# Supplementary Note: Sequence Variants of a Minibinder Directed at a Knr4/Smi1-like Domain-Containing Protein

The target is a Knr4/Smi1-like domain-containing protein from Planctomycetia.

Target sequence: MSNFKHRIDEIAAVLVDRGVVTRRDLVGCSPSEIEEIEKDVGVPLPDSYREFLARMGRDMGDFYRGTDITYRWLPGMTQAARELVQEDEADIELPADAIAFMMHQGYQFMFIRASEGSDPPVYYYMEMSGEFARKADHLTEFLFRVAHDEW

Starting binder sequence: KKRLERIYKWYQKHINSADPEDQKAIVEVEIEEIEEVKESADDDDEELYEELLELLEEAIETDPDDPDYKEILEEINEVFEELLQ

Structure prediction before any mutation:
Amino acid sequence: MSNFKHRIDEIAAVLVDRGVVTRRDLVGCSPSEIEEIEKDVGVPLPDSYREFLARMGRDMGDFYRGTDITYRWLPGMTQAARELVQEDEADIELPADAIAFMMHQGYQFMFIRASEGSDPPVYYYMEMSGEFARKADHLTEFLFRVAHDEW
Amino acid sequence: KKRLERIYKWYQKHINSADPEDQKAIVEVEIEEIEEVKESADDDDEELYEELLELLEEAIETDPDDPDYKEILEEINEVFEELLQ
């Protein structure tokens, strides 16, 4: 059984040690809040993402201003991502099992897929790009790089 | 411009739900986004982008208790909307 708590705790420690946020800034979602997010996206949340939400998904202080990643902004984010791709009229579609977990200023986003394991690859879309780029082989790997400001 | 429309929508969503301290942080982020958009903007819109940036900077420098503050935020919206037609 994969246990992502340790990996997520390491990511949080890096954010705090680098002064990106204070330890008090990081607030996890409650179980009911995570269930609301899961209901909104309509697919099971991968275990690593669920652990991320439980540890710091409710509030991350001033983390990466301009980027929506926390509970307040997650409802509707996946649908907004789907609409962004549709509006660009590319010959691609956001997969039905996609979960957009991060969106910057409404024109670029990252997503994972529920069908791709407990710590799934991360994909990226920039408006008008016509493609999804693979950013990392695992969500926890991606989040660790983000904590070091290595997007 | 699609990017301008998207960042304006983001800005409206965040600025309308924030207290004044958070509003200034939102404005600071928006200045960076507008500067990027301006670099690829139509020459005909250059003066409007410059006006928008001046208003955003003025909002940062204005006391939120000053009646001018709300007027500056309204002017920001008006210039955004003029750029978007």
């Amino acid at each position: 059984m994969s246990n992502f708590k340790h990996r997520i705790d390491e990511i949080a420690a890096v954010l705090v040690d680098r002064g990106v946020v204070t330890r008090r800034d990081l607030v996890g979602c409650s179980p009911s809040e995570i269930e609301e997010i899961e209901k909104d996206v309509g697919v099971p949340l991968p275990d690593s993402y669920r652990e991320f939400l439980a540890r710091m998904g409710r509030d991350m202080g001033d983390f990466y201003r301009g980027t929506d990643i926390t509970y307040r902004w997650l409802p509707g984010m996946t649908q907004a991502a789907r609409e962004l791709v549709q509006e660009d009229e590319a010959d691609i579609e956001l997969p039905a099992d996609a979960i957009a977990f991060m969106m910057h200023q409404g024109y670029q986003f990252m997503f994972i897929r529920a069908s791709e394991g407990s710590d799934p690859p991360v994909y990226y879309y920039m408006e008008m790009s016509g493609e999804f780029a693979r950013k990392a082989d695992h969500l926890t790997e991606f989040l660790f790089r983000v904590a070091h400001d290595e997007w | 411009k699609k990017r301008l429309e998207r960042i304006y929508k983001w800005y409206q969503k965040h600025i309308n739900s924030a207290d004044p301290e958070d509003q200034k942080a939102i404005v600071e982020v928006e200045i960076e986004e507008i500067e990027e958009v301006k670099e690829s903007a139509d020459d005909d819109d250059e003066e409007l982008y410059e006006e928008l940036l001046e208003l955003l900077e003025e909002a940062i420098e204005t006391d939120p208790d000053d009646p001018d503050y709300k007027e500056i935020l309204e002017e920001i919206n008006e210039v955004f909307e003029e750029l978007l037609q």

Every structure here is a computed model, and every verdict on binding derives from interface scores on such models, not from measurement.

## D22E, E30T and E33D

The first working design is the starting binder itself. D22E with E30T and E33D is likely, relative to that design, to be detrimental to binding the target. All three positions lie on binder helix 2. Asp22 has no steady target contact, whereas Glu22 forms a salt bridge with target Arg72. Glu30 loses its hydrogen bond to target Gln105 on becoming Thr. Glu33, which hydrogen-bonds to target His104 and Tyr107, becomes an Asp that only grazes Gln105 and Tyr107. The shorter side chains probably cost more than the new salt bridge returns. The working design is unchanged.

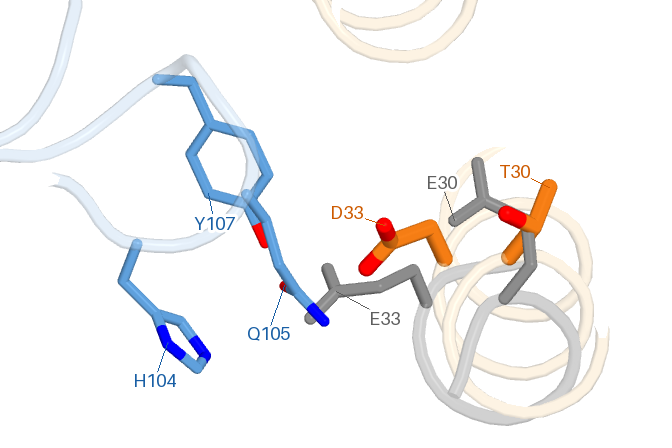
Close-up of E33D and E30T with target residues His104, Gln105 and Tyr107; the old side chains are gray, the new ones orange and the target's residues blue. Only one of the repeated predictions is pictured each time, with dashes for its possible hydrogen bonds; the text goes by what most predictions agree on, which may be fewer bonds.

## E30T and E33D

This pair, without D22E, is predicted to weaken binding to the target. Thr30 again has no steady contact, and Asp33 again touches Gln105 and Tyr107 only lightly, without the hydrogen bonds of Glu33. Small gains appear nearby, as binder Trp10 reaches target Gly106 and Val29 reaches Gln105, while Ile7 loses Gln105. The likely reason is lost polar contact on helix 2, though the two mutations are not separated. The working design stays as it was.

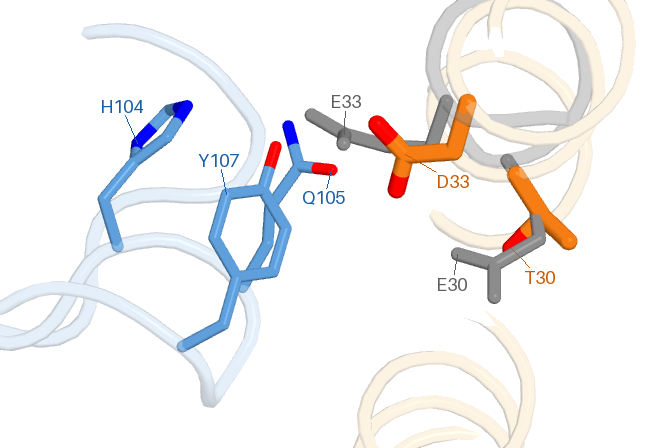
Close-up of E33D and E30T, with target residues His104, Gln105 and Tyr107.

## W10Y and V29A

If W10Y and V29A are introduced into the binder, predicted binding to the target will stay about the same. Trp10, on helix 1, lies against target Gly66 and Gln105 and hydrogen-bonds to Asp68. Tyr10 keeps the first two contacts but not the hydrogen bond. On helix 2, Ala29 still touches target Arg65, as Val29 does. An aromatic ring at position 10 plausibly preserves most of the contact surface. The pair is not carried forward.

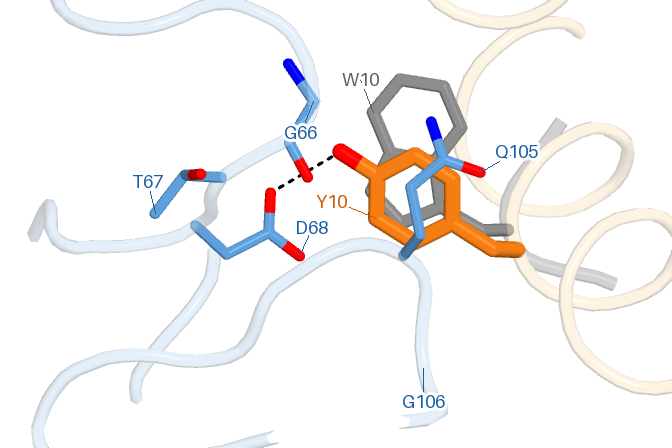
Close-up of W10Y, with target residues Gly66, Thr67, Asp68, Gln105 and Gly106.

## W10L, E28D and E33R

Predicted affinity of the binder for the target following W10L, E28D and E33R, with the working design as reference, decreases greatly. The model no longer places the binder reliably, so no new contacts can be read. What is at stake is clear from the old ones: Trp10 against Gly66 and Gln105, the salt bridge from Glu28 to target Arg65, and the hydrogen bonds from Glu33 to His104 and Tyr107. E33R also reverses a charge, but the contacts cannot apportion the loss among the three mutations. All are dropped.

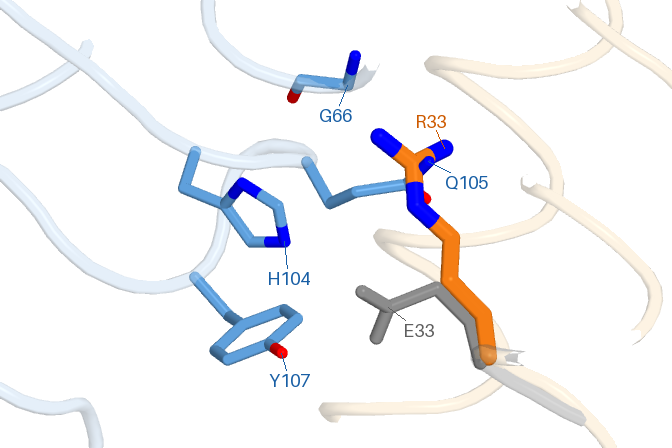
Close-up of E33R, with the variant laid onto the earlier design's pose and target residues Gly66, His104, Gln105 and Tyr107 drawn.

## R6E and E30L

The R6E and E30L variant should, by prediction, bind the target much less tightly than the working design. Arg6, on helix 1, sits among acidic target residues, forming salt bridges with Glu87, Asp88 and Glu127 and lying against Leu84 and Tyr107. Glu6 would put a negative charge beside three others, so repulsion is a reasonable inference. Leu30 also cannot replace the side-chain hydrogen bond of Glu30 to Gln105. The predicted binding pose is too uncertain to show new contacts, and the working design stands.

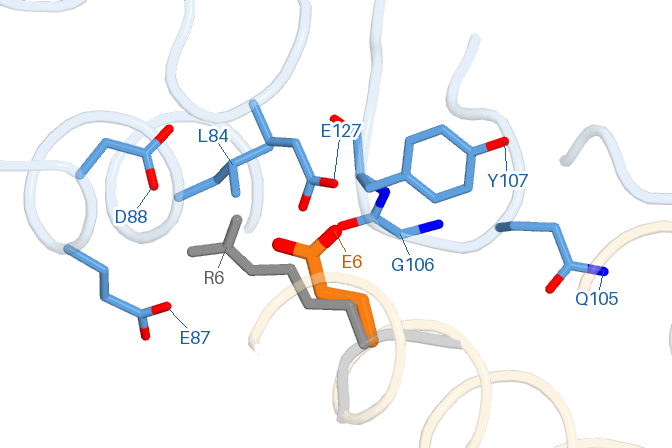
Close-up of R6E, with the variant laid onto the earlier design's pose and target residues Leu84, Glu87, Asp88, Gln105, Gly106, Tyr107 and Glu127 drawn.

## R6T, E28V and E30D

For binding to the target, R6T with E28V and E30D is predicted to be strongly detrimental. Again the model gives no dependable placement. Thr6 is short and uncharged, so it cannot form the salt bridges of Arg6 with Glu87, Asp88 and Glu127. Val28 likewise cannot pair with target Arg65 as Glu28 does. Loss of charge pairing at two places is the likeliest explanation, with the share of each mutation, E30D included, unresolved. None is retained.

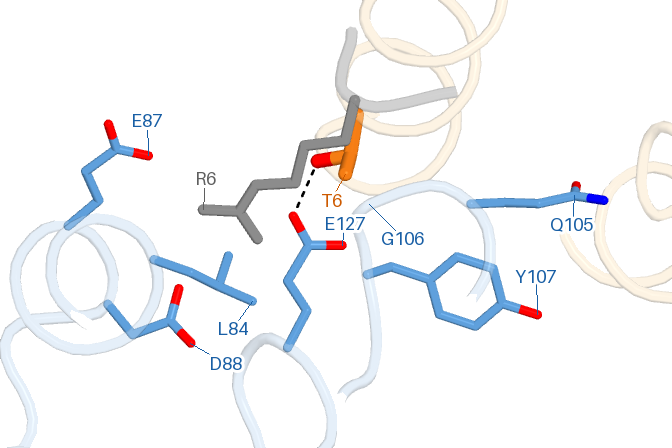
Close-up of R6T, with target residues Leu84, Glu87, Asp88, Gln105, Gly106, Tyr107 and Glu127.

## R6K and W10Y

R6K together with W10Y is likely, relative to the working design, to be detrimental to binding the target. Lys6 keeps the positive charge and the salt bridge with Glu127, but loses those with Glu87 and Asp88. Tyr10 touches Gly66, Asp68 and Gln105 without the hydrogen bond of Trp10 to Asp68. Binder Lys13 gains a salt bridge with Asp68, yet Ile7 loses both Gln105 and Tyr107, and Arg3 no longer lies against Glu127. Charge alone seems an incomplete substitute for Arg6. The working design is kept.

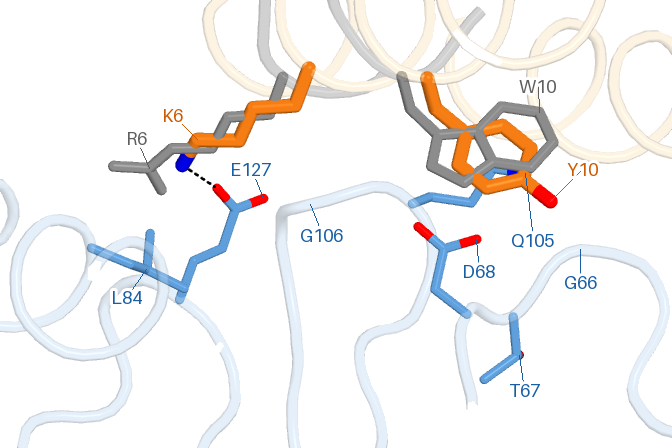
Close-up of R6K and W10Y, with target residues Gly66, Thr67, Asp68, Leu84, Gln105, Gly106 and Glu127.

## A25G and E33H

A25G and E33H are together predicted to weaken binding to the target. Position 25, on helix 2, grazes target Arg65 with either residue. The visible change is at position 33, where His33 keeps contact with Gln105 but loses Tyr107 and both hydrogen bonds made by Glu33. Replacing an acidic side chain with His probably removes useful polar contact, although A25G is not tested separately. Neither mutation is kept.

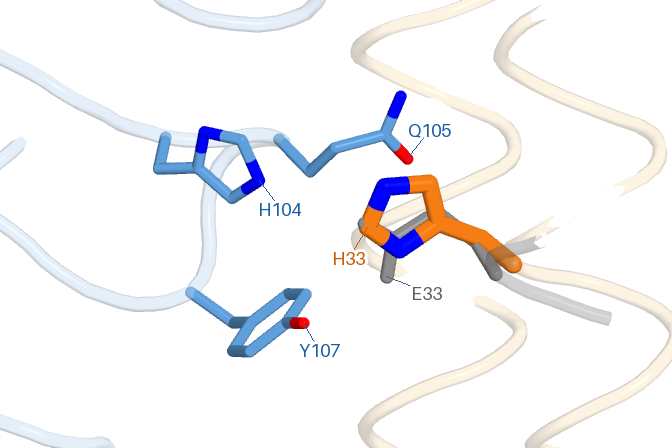
Close-up of E33H, with target residues His104, Gln105 and Tyr107.

## R6Y, H14W and V29T

If R6Y, H14W and V29T are introduced into the binder, predicted binding to the target will weaken greatly. The modelled complex loses its reliable pose. Tyr6 is aromatic but lacks the positive charge that pairs Arg6 with Glu87, Asp88 and Glu127. His14, on helix 1, hydrogen-bonds to target Asp68 and lies against Trp73, and its replacement by the larger Trp may add to the damage. The missing charge at position 6 is the simplest inference, not a proven cause. The working design does not change.

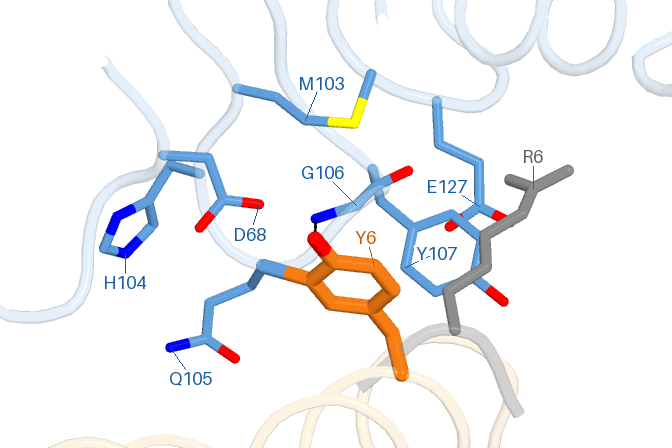
Close-up of R6Y, with target residues Asp68, Met103, His104, Gln105, Gly106, Tyr107 and Glu127.

## V29A and E33D

Predicted affinity of the binder for the target following V29A and E33D, with the working design as reference, is maintained. Ala29 still touches Arg65. Here Asp33 keeps hydrogen bonds to His104 and Tyr107 and adds one to Gln105, unlike the Asp33 modelled alongside E30T. Ile7 loses its contact with Gln105. Retained polar contact probably explains the even result, and shows that Asp at this position can sometimes serve. The pair is not adopted.

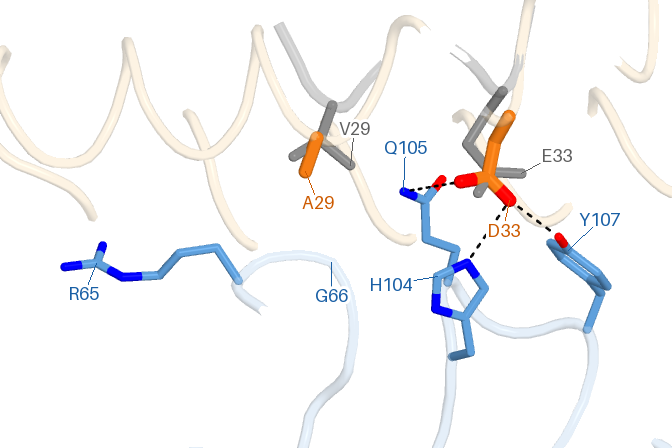
Close-up of E33D and V29A, with target residues Arg65, Gly66, His104, Gln105 and Tyr107.

## R3M and W10H

The R3M and W10H variant should, by prediction, bind the target much less tightly than the working design. Arg3, at the start of helix 1, forms a salt bridge with target Glu127. Met3 still lies against Tyr107 and Glu127, and its backbone hydrogen-bonds to Glu127, but the charge is gone. His10 keeps the hydrogen bond to Asp68 and contact with Gln105 while losing Gly66. New salt bridges from Lys13 to Asp68 and Asp19 to Arg72 do not rescue the score. Lost charge and a smaller ring are plausible causes, not separable here. Both mutations are set aside.

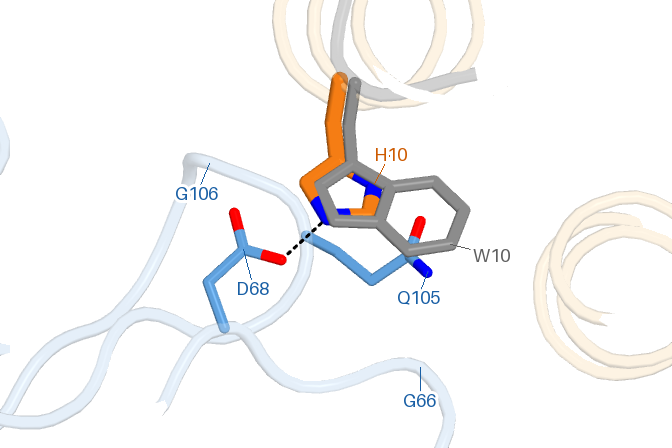
Close-up of W10H, with target residues Gly66, Asp68, Gln105 and Gly106.

## K13W and E33W

For binding to the target, K13W with E33W is predicted to be strongly detrimental. Lys13, on helix 1, lies against target Trp73, whereas Trp13 makes only slight contact with Asp68, Trp73 and Pro75. Trp33 still covers Gln105 and Tyr107 but loses the hydrogen bonds of Glu33. Ser17 also loses its hydrogen bond to Arg72, though Asp22 gains a salt bridge there. Added bulk apparently does not compensate for lost polar contact. The working design remains in place.

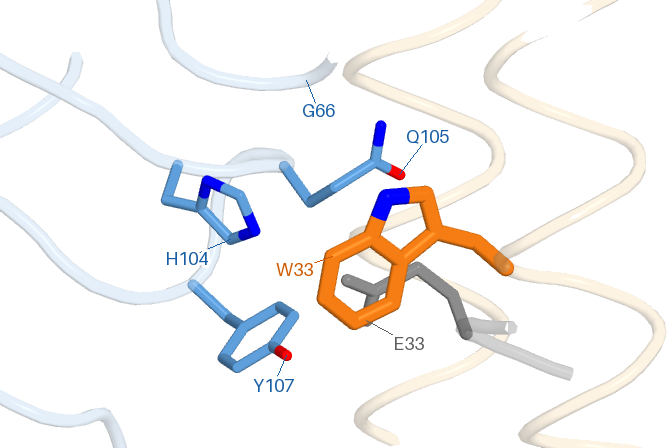
Close-up of E33W, with target residues Gly66, His104, Gln105 and Tyr107.

## S17A, E30R and E33D

S17A with E30R and E33D is likely, relative to the working design, to be detrimental to binding the target. Ala17, on helix 1, only brushes Arg72, where Ser17 hydrogen-bonds to it. Arg30 retains the hydrogen bond to Gln105, and Asp33 retains those to His104 and Tyr107. Elsewhere, Trp10 shifts from Gly66 towards Met103 and Gly106, and Lys13 loses Trp73. The direct replacements look mostly tolerable, so these shifts on helix 1 may matter more. The variant is not carried forward.

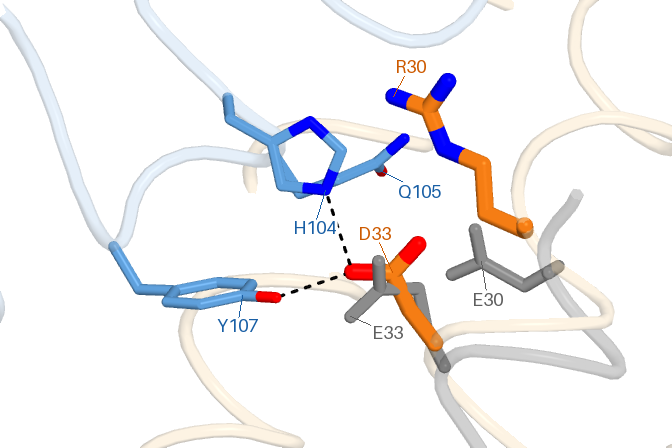
Close-up of E33D and E30R, with target residues His104, Gln105 and Tyr107.

## E33D and Y69L

E33D and Y69L are together predicted to weaken binding to the target. Asp33 hydrogen-bonds to His104, Gln105 and Tyr107 but no longer lies against Tyr107, and Ile7 loses Gln105. Position 69, on helix 4, has no steady target contact with either residue. The contacts do not fully explain the result, since Asp33 keeps its polar partners. The working design is retained.

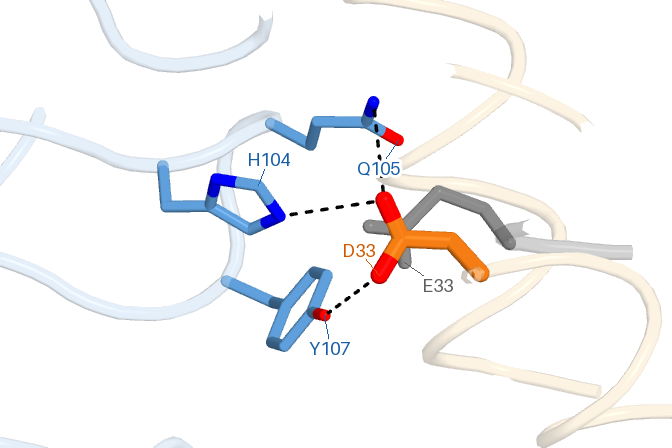
Close-up of E33D, with target residues His104, Gln105 and Tyr107.

## R3N, I7Q and A25Y

If R3N, I7Q and A25Y are introduced into the binder, predicted binding to the target will weaken greatly. The model cannot settle on a pose. Asn3 lacks the charge with which Arg3 pairs with Glu127, and Gln7 puts a polar group where Ile7, on helix 1, lies against Gln105 and Tyr107. Loss of charge and of greasy surface is a fair inference, but the effect of the bulkier Tyr25 cannot be separated. All three are discarded.

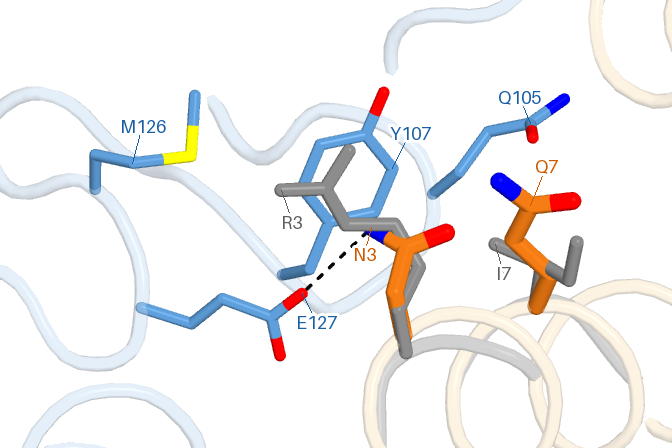
Close-up of R3N and I7Q, with target residues Gln105, Tyr107, Met126 and Glu127.

## R6N and I7M

Predicted affinity of the binder for the target following R6N and I7M, with the working design as reference, decreases. Asn6 touches Gly106 and Tyr107 but forms none of the salt bridges of Arg6. Met7, another hydrophobic residue, keeps the contacts of Ile7 with Gln105 and Tyr107. Glu28 also loses its salt bridge with Arg65. The contacts therefore point towards the missing charge at position 6, though the mutations are tested together. The working design is unaltered.

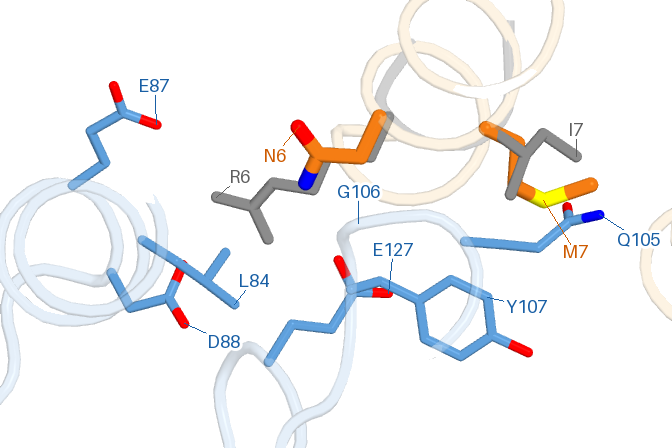
Close-up of R6N and I7M, with target residues Leu84, Glu87, Asp88, Gln105, Gly106, Tyr107 and Glu127.

## R3N and K13V

The R3N and K13V variant should, by prediction, bind the target less tightly than the working design. Asn3 stays against Tyr107 and Glu127 and hydrogen-bonds to Glu127, but the salt bridge of Arg3 is lost. Val13 still contacts Trp73, as Lys13 does. Exchanging a charged pair for a neutral hydrogen bond is the likelier cost, though removing the charge of Lys13 may contribute. Neither mutation is taken up.

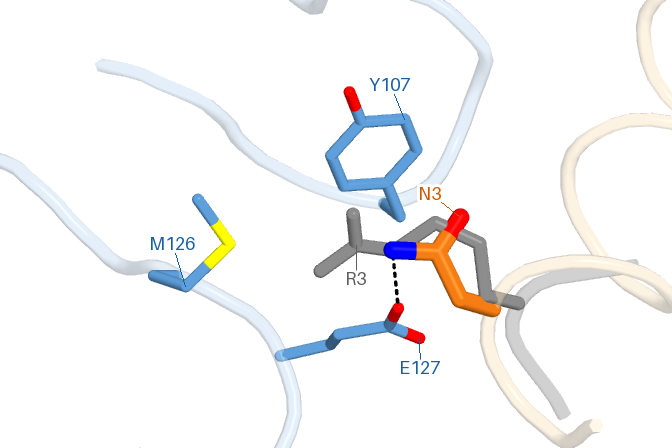
Close-up of R3N, with target residues Tyr107, Met126 and Glu127.

## S17A, D22E and V29A

For binding to the target, S17A with D22E and V29A is predicted to be beneficial. Glu22 forms a salt bridge with Arg72, which Asp22 does not reach. Ala17 hydrogen-bonds to Arg72 through its backbone, so contact there survives the loss of the Ser side chain. Ala29 still touches Arg65, and Glu28 now lies against that residue as well. The added charge pairing is a likely contributor, but no variant isolates it. All three mutations enter the working design.

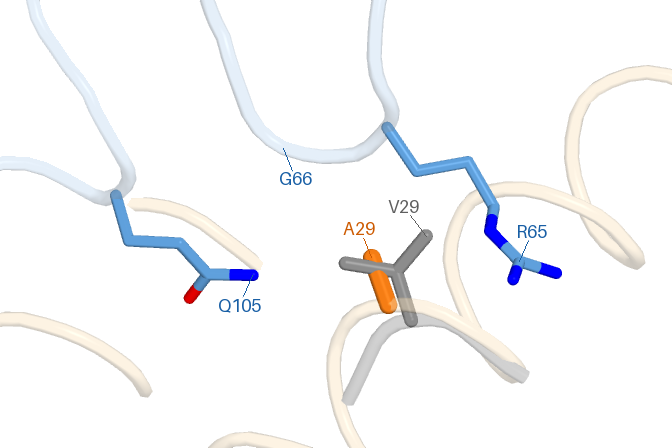
Close-up of V29A, with target residues Arg65, Gly66 and Gln105.

## K1S and N16A

K1S with N16A is likely, relative to the updated working design, to be beneficial for binding the target. Position 1 lies in the loop before helix 1 and position 16 on that helix, and neither has a steady target contact before or after the change. The contacts therefore do not explain the gain. Both mutations join S17A, D22E and V29A in the working design.

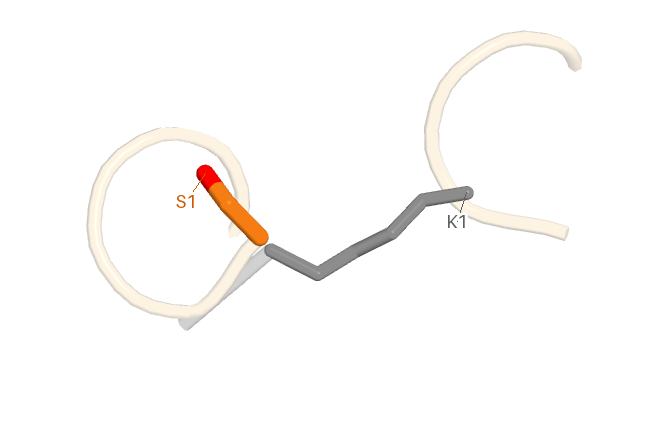
Close-up of K1S; no target residue is close enough to be drawn.

## Final design

The best design overall carries K1S, N16A, S17A, D22E and V29A, and is predicted to bind far better than the starting binder.

Final binder sequence: SKRLERIYKWYQKHIAAADPEEQKAIVEAEIEEIEEVKESADDDDEELYEELLELLEEAIETDPDDPDYKEILEEINEVFEELLQ

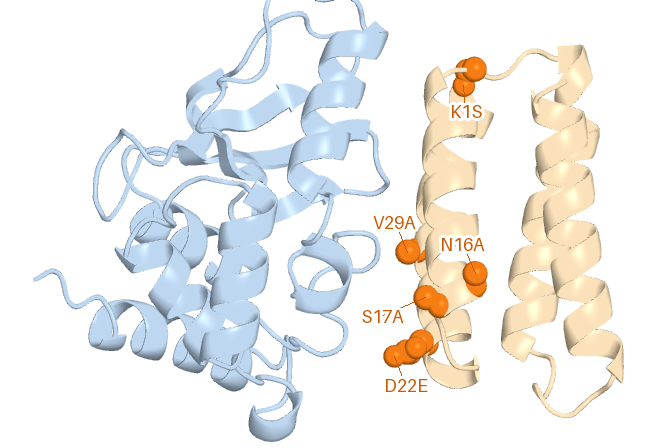
The whole final complex, with the target pale blue, the binder pale orange and the side chains that differ from the start shown as orange spheres.

## What this target wants from a binder

The predictions favor a binder whose helix 1 presents positive charge to the target's acidic patch. Arg6 is the clearest case: Lys, Asn, Thr, Tyr and Glu all accompany a loss, though always beside other mutations. Arg3 opposite Glu127 follows the same pattern, with Asn and Met both in weaker variants. Next to them, position 7 suits a hydrophobic residue that can lie against Gln105 and Tyr107.

Position 10 calls for a large aromatic side chain near Gly66, Asp68 and Gln105. Trp is the safest choice, Tyr is tolerated in one pairing, and Leu and His appear only in much weaker variants. Lys13 and His14 both meet Trp73, and no replacement tried at either accompanies a gain.

Helix 2 should offer negative charge to Arg65 and Arg72, through Glu28 and Glu22. Glu33 is best kept for His104 and Tyr107, since Asp gives mixed results and His, Arg and Trp fall in weaker variants. Glu30 supplies a hydrogen bond to Gln105 that Thr loses. Ala suffices at position 29, and at position 17 it appears in both a weaker and a stronger variant.

The predictions advise against removing or reversing charge at position 6, trading polar groups for bulk at position 33, and judging a mutation by its contacts alone, because K1S and N16A accompany a gain without touching the target.